# Editing a nanobody against a PqqD family protein

The target was a PqqD family protein from Lysinibacillus pakistanensis: MKYTINNSVKLTIIEGESVLLNVDDGKYYGVDEVGTEILNLLENNEHISNIVNKIARIYNVEETKVAIDVKKFITKLNQLKLVHVHE

The starting binder was a 118-residue nanobody: QVQLVESGGGLVRPGGSLRLSCAASGSFSIGYRMGWYRQAPGKQRELVARITLSGSTDYADSVKGRFTISRDNAKNAVYLQMNSLKPEDTAVYYCNAIGRFVSPEEYWGQGTQVTVSS

The target site combined helices, bearing V34, Y59, D69, F73 and K76, with a strand running through Y29, G30 and V31 to the loop residue D32. Numbering is sequential along each chain rather than by an antibody scheme.

All structures and binding effects here were computed, not measured. Each design was compared with the parent sequence, meaning the best one so far.

## G31D, T52Y and L53Y

These edits gave the binder an acid in CDR1 and two aromatic rings in CDR2. The starting nanobody had no reliable pose, so the old residues had no assignable contacts. Predicted binding was looser than for the parent sequence, and no clear pose emerged to explain why.

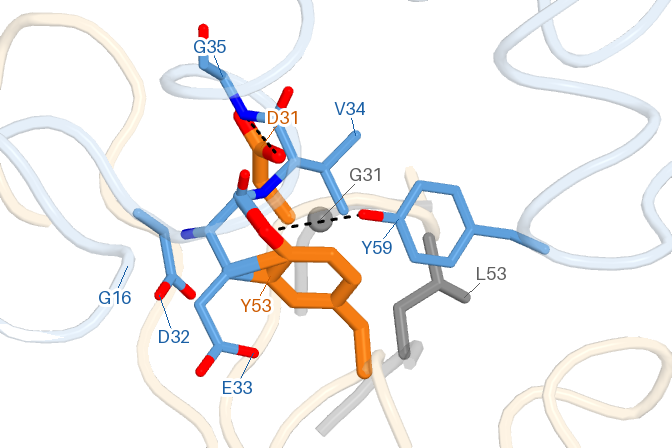
L53Y and G31D near target D32, E33, V34 and Y59, with old side chains gray, new ones orange and target residues blue. Throughout, dashed lines are the polar contacts of just the one model drawn; the text counts only contacts that most of the models share.

## F28Y

This edit added a hydroxyl to a CDR1 ring whose partners were unknown. The variant was predicted to bind about as well as the parent sequence. Its placement stayed uncertain, and the edit was dropped.

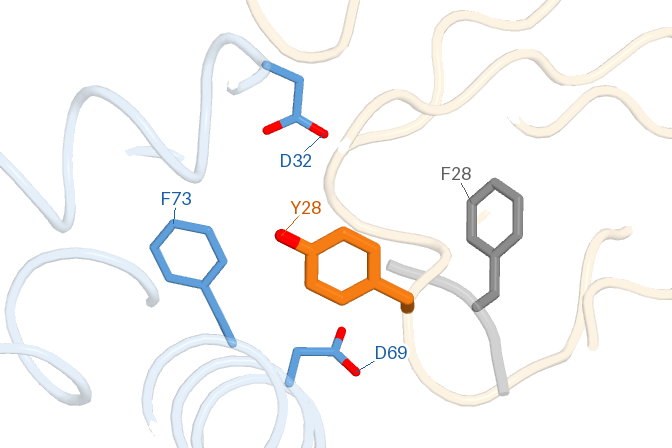
F28Y near target D32, D69 and F73, with the old binder laid onto the new pose.

## L53I, S54L and F101E

With contacts still undefined, CDR2 became greasier and CDR3 traded a ring for an acid. Set against the parent sequence, this was a weaker predicted binder. It had no dependable pose, and no single edit could be blamed.

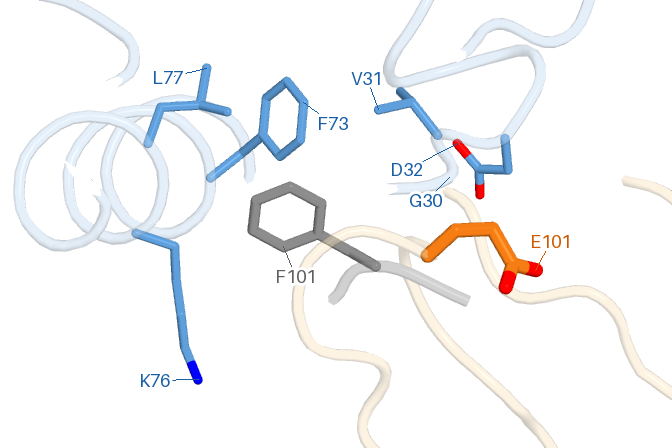
F101E near target V31, D32, F73 and K76.

## G31A, R100Y and F101Y

The unplaced binder gained a methyl group in CDR1 and two tyrosines in CDR3. Relative to the parent sequence, these edits made a poorer predicted binder, again without a trustworthy interface.

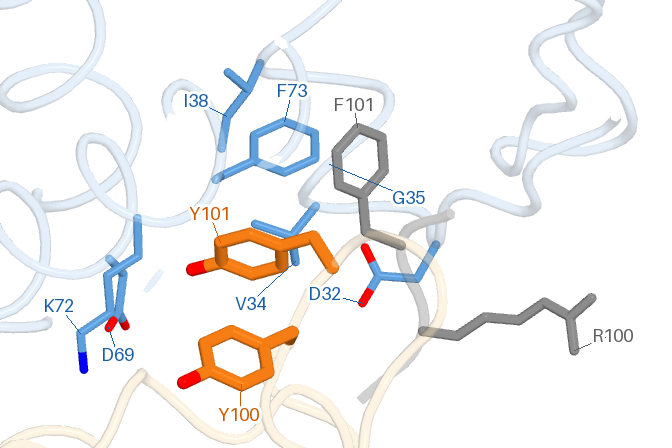
F101Y and R100Y near target D32, I38 and F73, with the old binder laid onto the new pose.

## I30P, S54D and F101Y

Proline entered CDR1, aspartate CDR2 and tyrosine CDR3, all at positions without known partners. The edits were expected to impair binding, and the pose remained unresolved. Every design replacing binder F101 had now fared worse, though always alongside other edits.

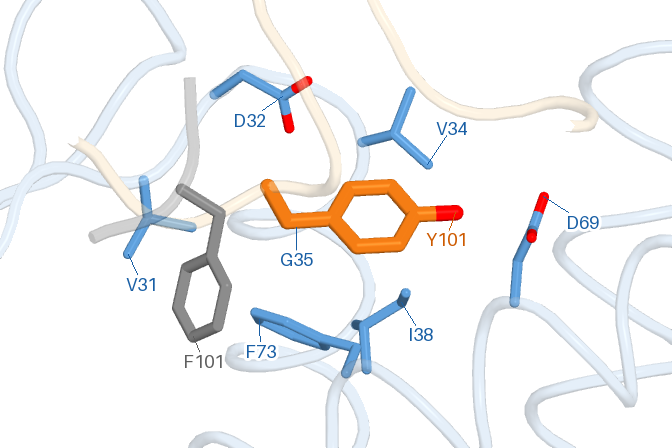
F101Y near target V34, G35, I38 and F73.

## S29H, I30F and L53F

Rings replaced three CDR1 and CDR2 side chains whose contacts were undefined. Against the parent sequence, the result was a predicted tie. The extra aromatic surface did not settle the pose and was not kept.

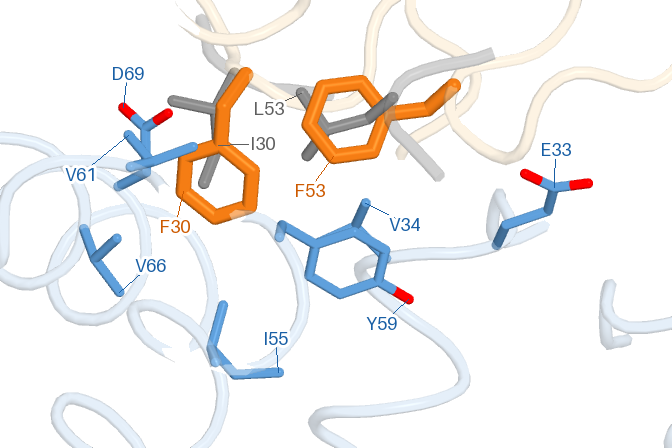
I30F and L53F near target V34, Y59, V61 and V66.

## L53I

This edit moved a side-chain branch closer to the backbone in CDR2, where leucine had no established partner. Modelled binding was tighter, and L53I was carried forward.

The binder now had a credible pose, with I53 against target V34 and Y59. Since leucine and isoleucine are equal in size and similarly hydrophobic, the likely explanation was a better shape for this patch.

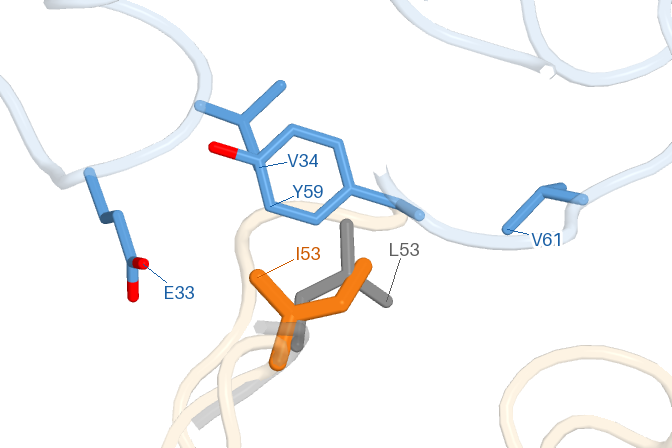
L53I near target E33, V34, Y59 and V61.

## S29K

Lysine replaced a CDR1 serine that grazed target K65 and D69. The variant was expected to bind about the same, and the parent sequence stood.

Binder K29 only brushed target D69, without forming the salt bridge their charges might suggest. Elsewhere, binder V102 lost its packing against target L80.

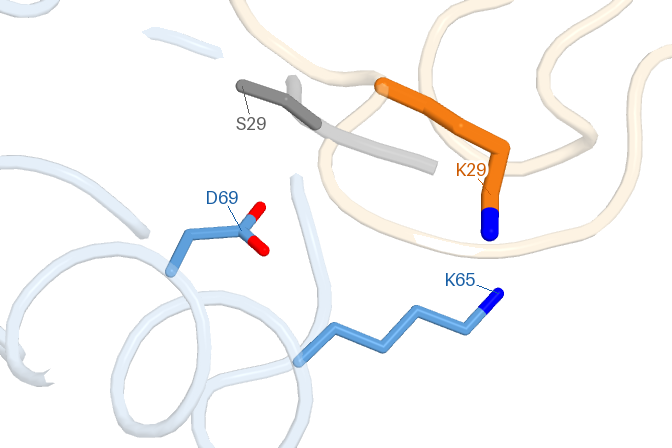
S29K near target K65 and D69.

## Y32S, V102I and S103E

In CDR1, binder Y32 had no consistent partner. In CDR3, V102 rested against target Y29, K76 and L80, while S103 skimmed target K76. Set against the parent sequence, this design was a far stronger predicted binder, and all three edits stayed.

Binder S32 met target D32 and hydrogen-bonded to the backbone of target E33. Binder I102 nestled against target Y29, V31 and F73, while E103 lay against target Y29 and made a backbone-to-backbone hydrogen bond with target G30. CDR1 also rearranged, with F28 replacing I30 against target V34 and V61. Closer pairing with the target strand plausibly helped, but the edits' shares could not be separated.

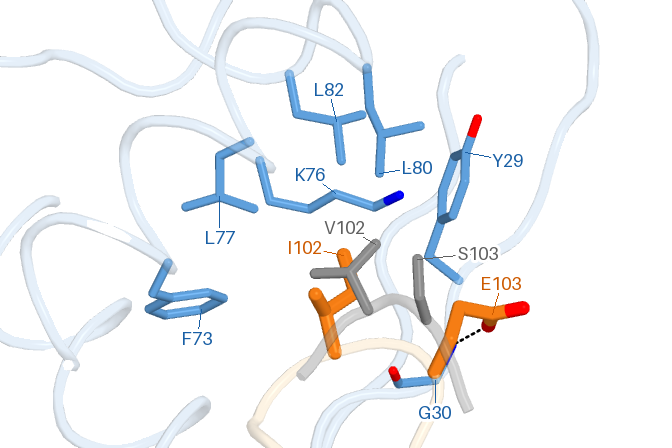
V102I and S103E near target Y29, G30, F73 and K76.

## S27R, S29K and R100K

In CDR1, S27 grazed target D69, while S29 packed against it and bonded to it through the backbone. In CDR3, R100 brushed target D32. Relative to the parent sequence, the edits made a far poorer predicted binder.

None of the new basic side chains made more than glancing contact. Binder S29's hydrogen bond disappeared, and F28 left target V34 and V66, although binder I30 picked up target V66 and D69. Disturbing CDR1 may have cost more than the added charge returned.

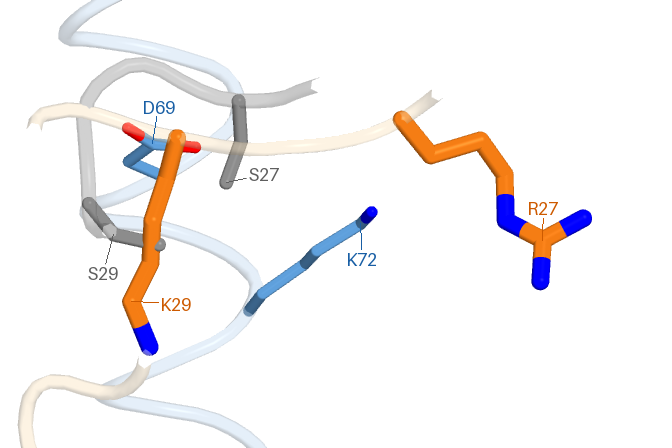
S27R and S29K near target D69 and K72, with the old binder laid onto the new pose.

## I53L, E103S and P104D

Binder I53 sat against target V34 and Y59, E103 followed target Y29 and G30, and CDR3's P104 rested on target D32. Replacing them was predicted to impair binding severely.

The reliable pose vanished. That fit the earlier preference for isoleucine over leucine, though placing aspartate near acidic target D32 may also have hurt.

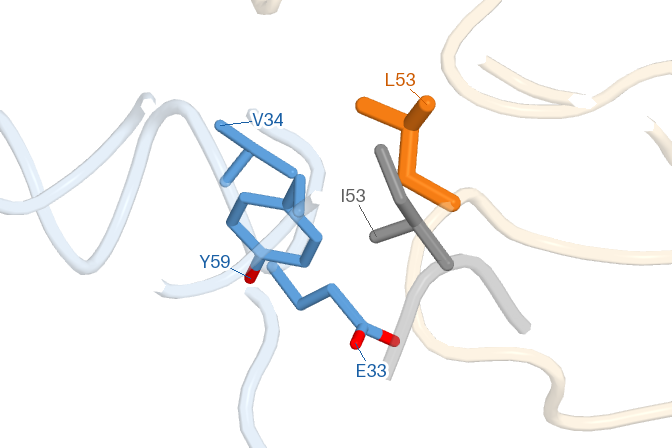
I53L near target E33, V34 and Y59.

## S54D, G99N and I102V

In CDR2, S54 hydrogen-bonded to target E33. In CDR3, G99 skimmed target D32, and I102 contacted target Y29, V31 and F73. Against the parent sequence, this design lost heavily on predicted binding.

Binder D54 put a negative charge beside target E33, probably turning attraction into repulsion. The smaller V102 exchanged target V31 for L77 and L80, and CDR1 contacts shifted too, so the cause may have been shared.

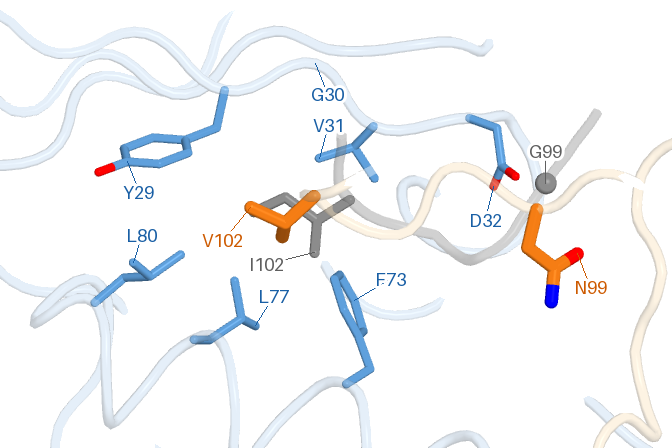
I102V and G99N near target Y29, V31, D32 and F73.

## I53W

Tryptophan replaced the CDR2 isoleucine seated on target V34 and Y59. Modelled binding was far looser than for the parent sequence.

Binder W53 touched target V61 instead, and binder F28 lost target V34, V61 and V66. The large ring apparently could not use isoleucine's seat and unsettled the neighbouring loop.

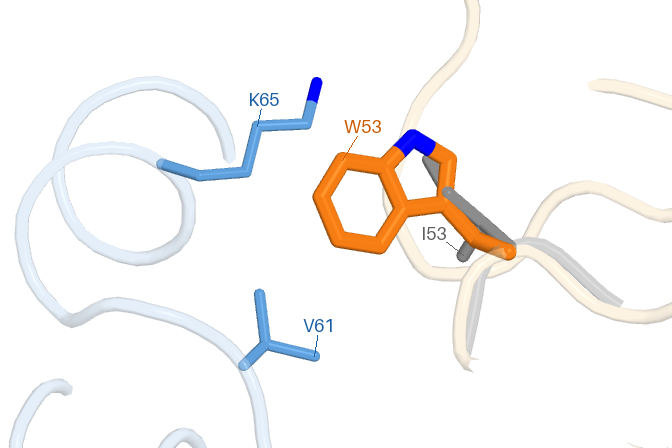
I53W near target V61 and K65, with the old binder laid onto the new pose.

## F28Y, G31I and R100G

Binder F28 packed against target V34, V61, V66 and D69. Binder G31 had no lasting contact, and R100 only brushed target D32. This variant was predicted to bind better and became the parent sequence.

Surprisingly, binder Y28 merely grazed target D69, while I31 and G100 added no contacts. The gains lay with their neighbours: binder I30 met target V34, S29 moved its packing from target D69 to K65, and the S27 backbone bonded to target K72. The edits may have worked indirectly by reshaping the loops.

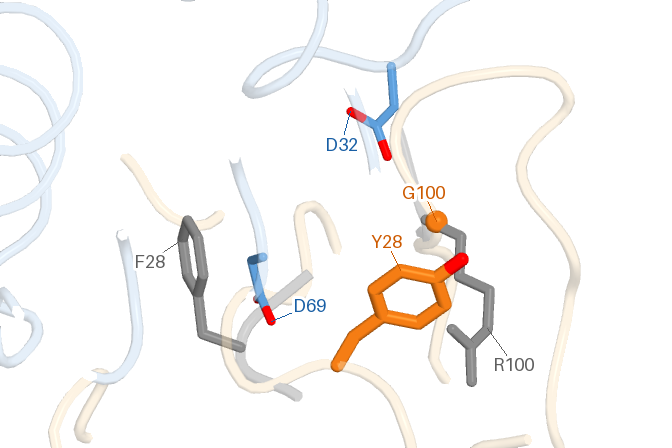
F28Y and R100G near target D32 and D69, with the old binder laid onto the new pose.

## E103L

Binder E103 lay against target Y29 and bonded to the target G30 backbone through both its backbone and its side chain. Set against the parent sequence, the leucine variant was an equivalent predicted binder and was not kept.

Binder L103 preserved the packing and backbone pairing, suggesting that these mattered more than charge. Losing the side-chain bond, and binder F101's contact with target I38, had little apparent net cost.

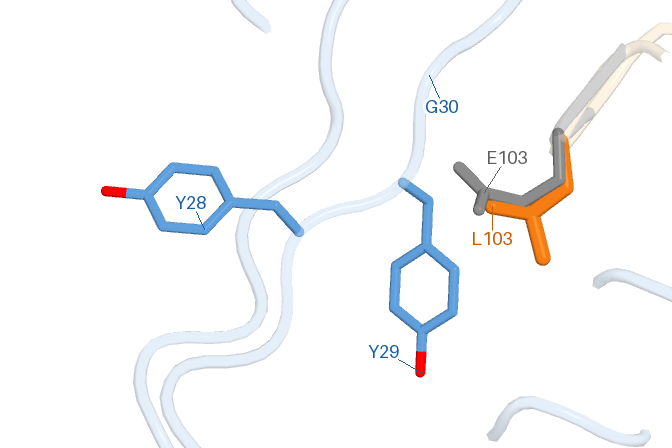
E103L near target Y28, Y29 and G30.

## Y28K, G100R and P104Y

Binder Y28 and G100 lightly touched target D69 and D32 respectively, while P104 packed against target D32. Relative to the parent sequence, the edits made a much poorer predicted binder.

Binder K28 and R100 remained peripheral, and Y104 found no stable partner. Binder S32 and F101 lost hydrogen bonds to target V34 and D32 respectively, and I102 left target K76. A new salt bridge from binder E103 to target K76 apparently could not offset this disruption.

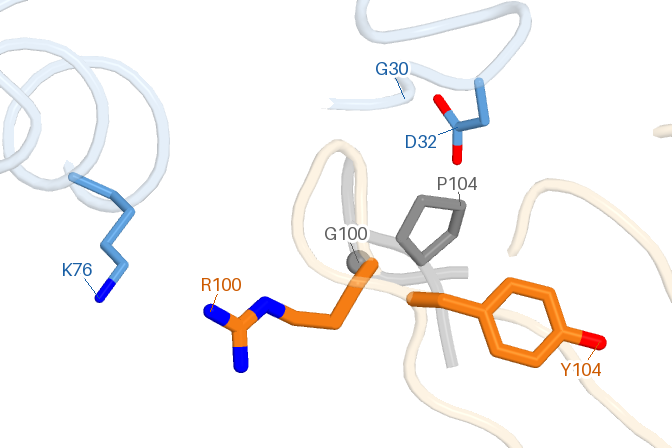
G100R and P104Y near target G30, D32 and K76.

## The resulting nanobody

The best design carried F28Y, G31I, Y32S, L53I, R100G, V102I and S103E: QVQLVESGGGLVRPGGSLRLSCAASGSYSIISRMGWYRQAPGKQRELVARITISGSTDYADSVKGRFTISRDNAKNAVYLQMNSLKPEDTAVYYCNAIGGFIEPEEYWGQGTQVTVSS

It had a confidently modelled interface and far better predicted binding than the start.

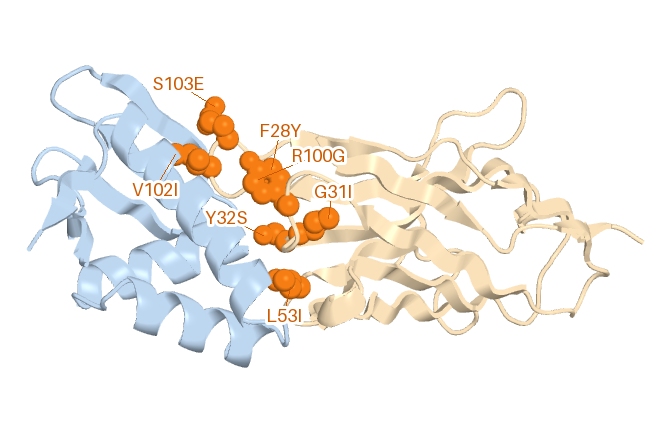
The final complex, with the target pale blue, the binder pale orange and side chains that differ from the start as orange spheres.

## What this target wants

The predictions favored compact, branched hydrophobic side chains: binder I53 on target V34 and Y59, I30 on target V34 and V66, and I102 on target Y29, F73 and K76. Only at position 53 was that preference isolated. Binder F101 added an aromatic ring among target V34, G35, I38 and F73.

Around that core, the models favored small polar residues, with binder S32 and S54 bonding to target D32 and E33. Backbone bonds joined binder S29 and I30 to target D69, F101 to target D32, and position 103 to target G30. Glutamate or leucine served at 103, beside a proline resting on target D32.

The predictions argued against leucine or tryptophan at binder position 53. More tentatively, since these edits came in groups, they disfavored an acid at 54, replacing F101 or P104, and loading the loops with positive charge merely because target acids lay nearby.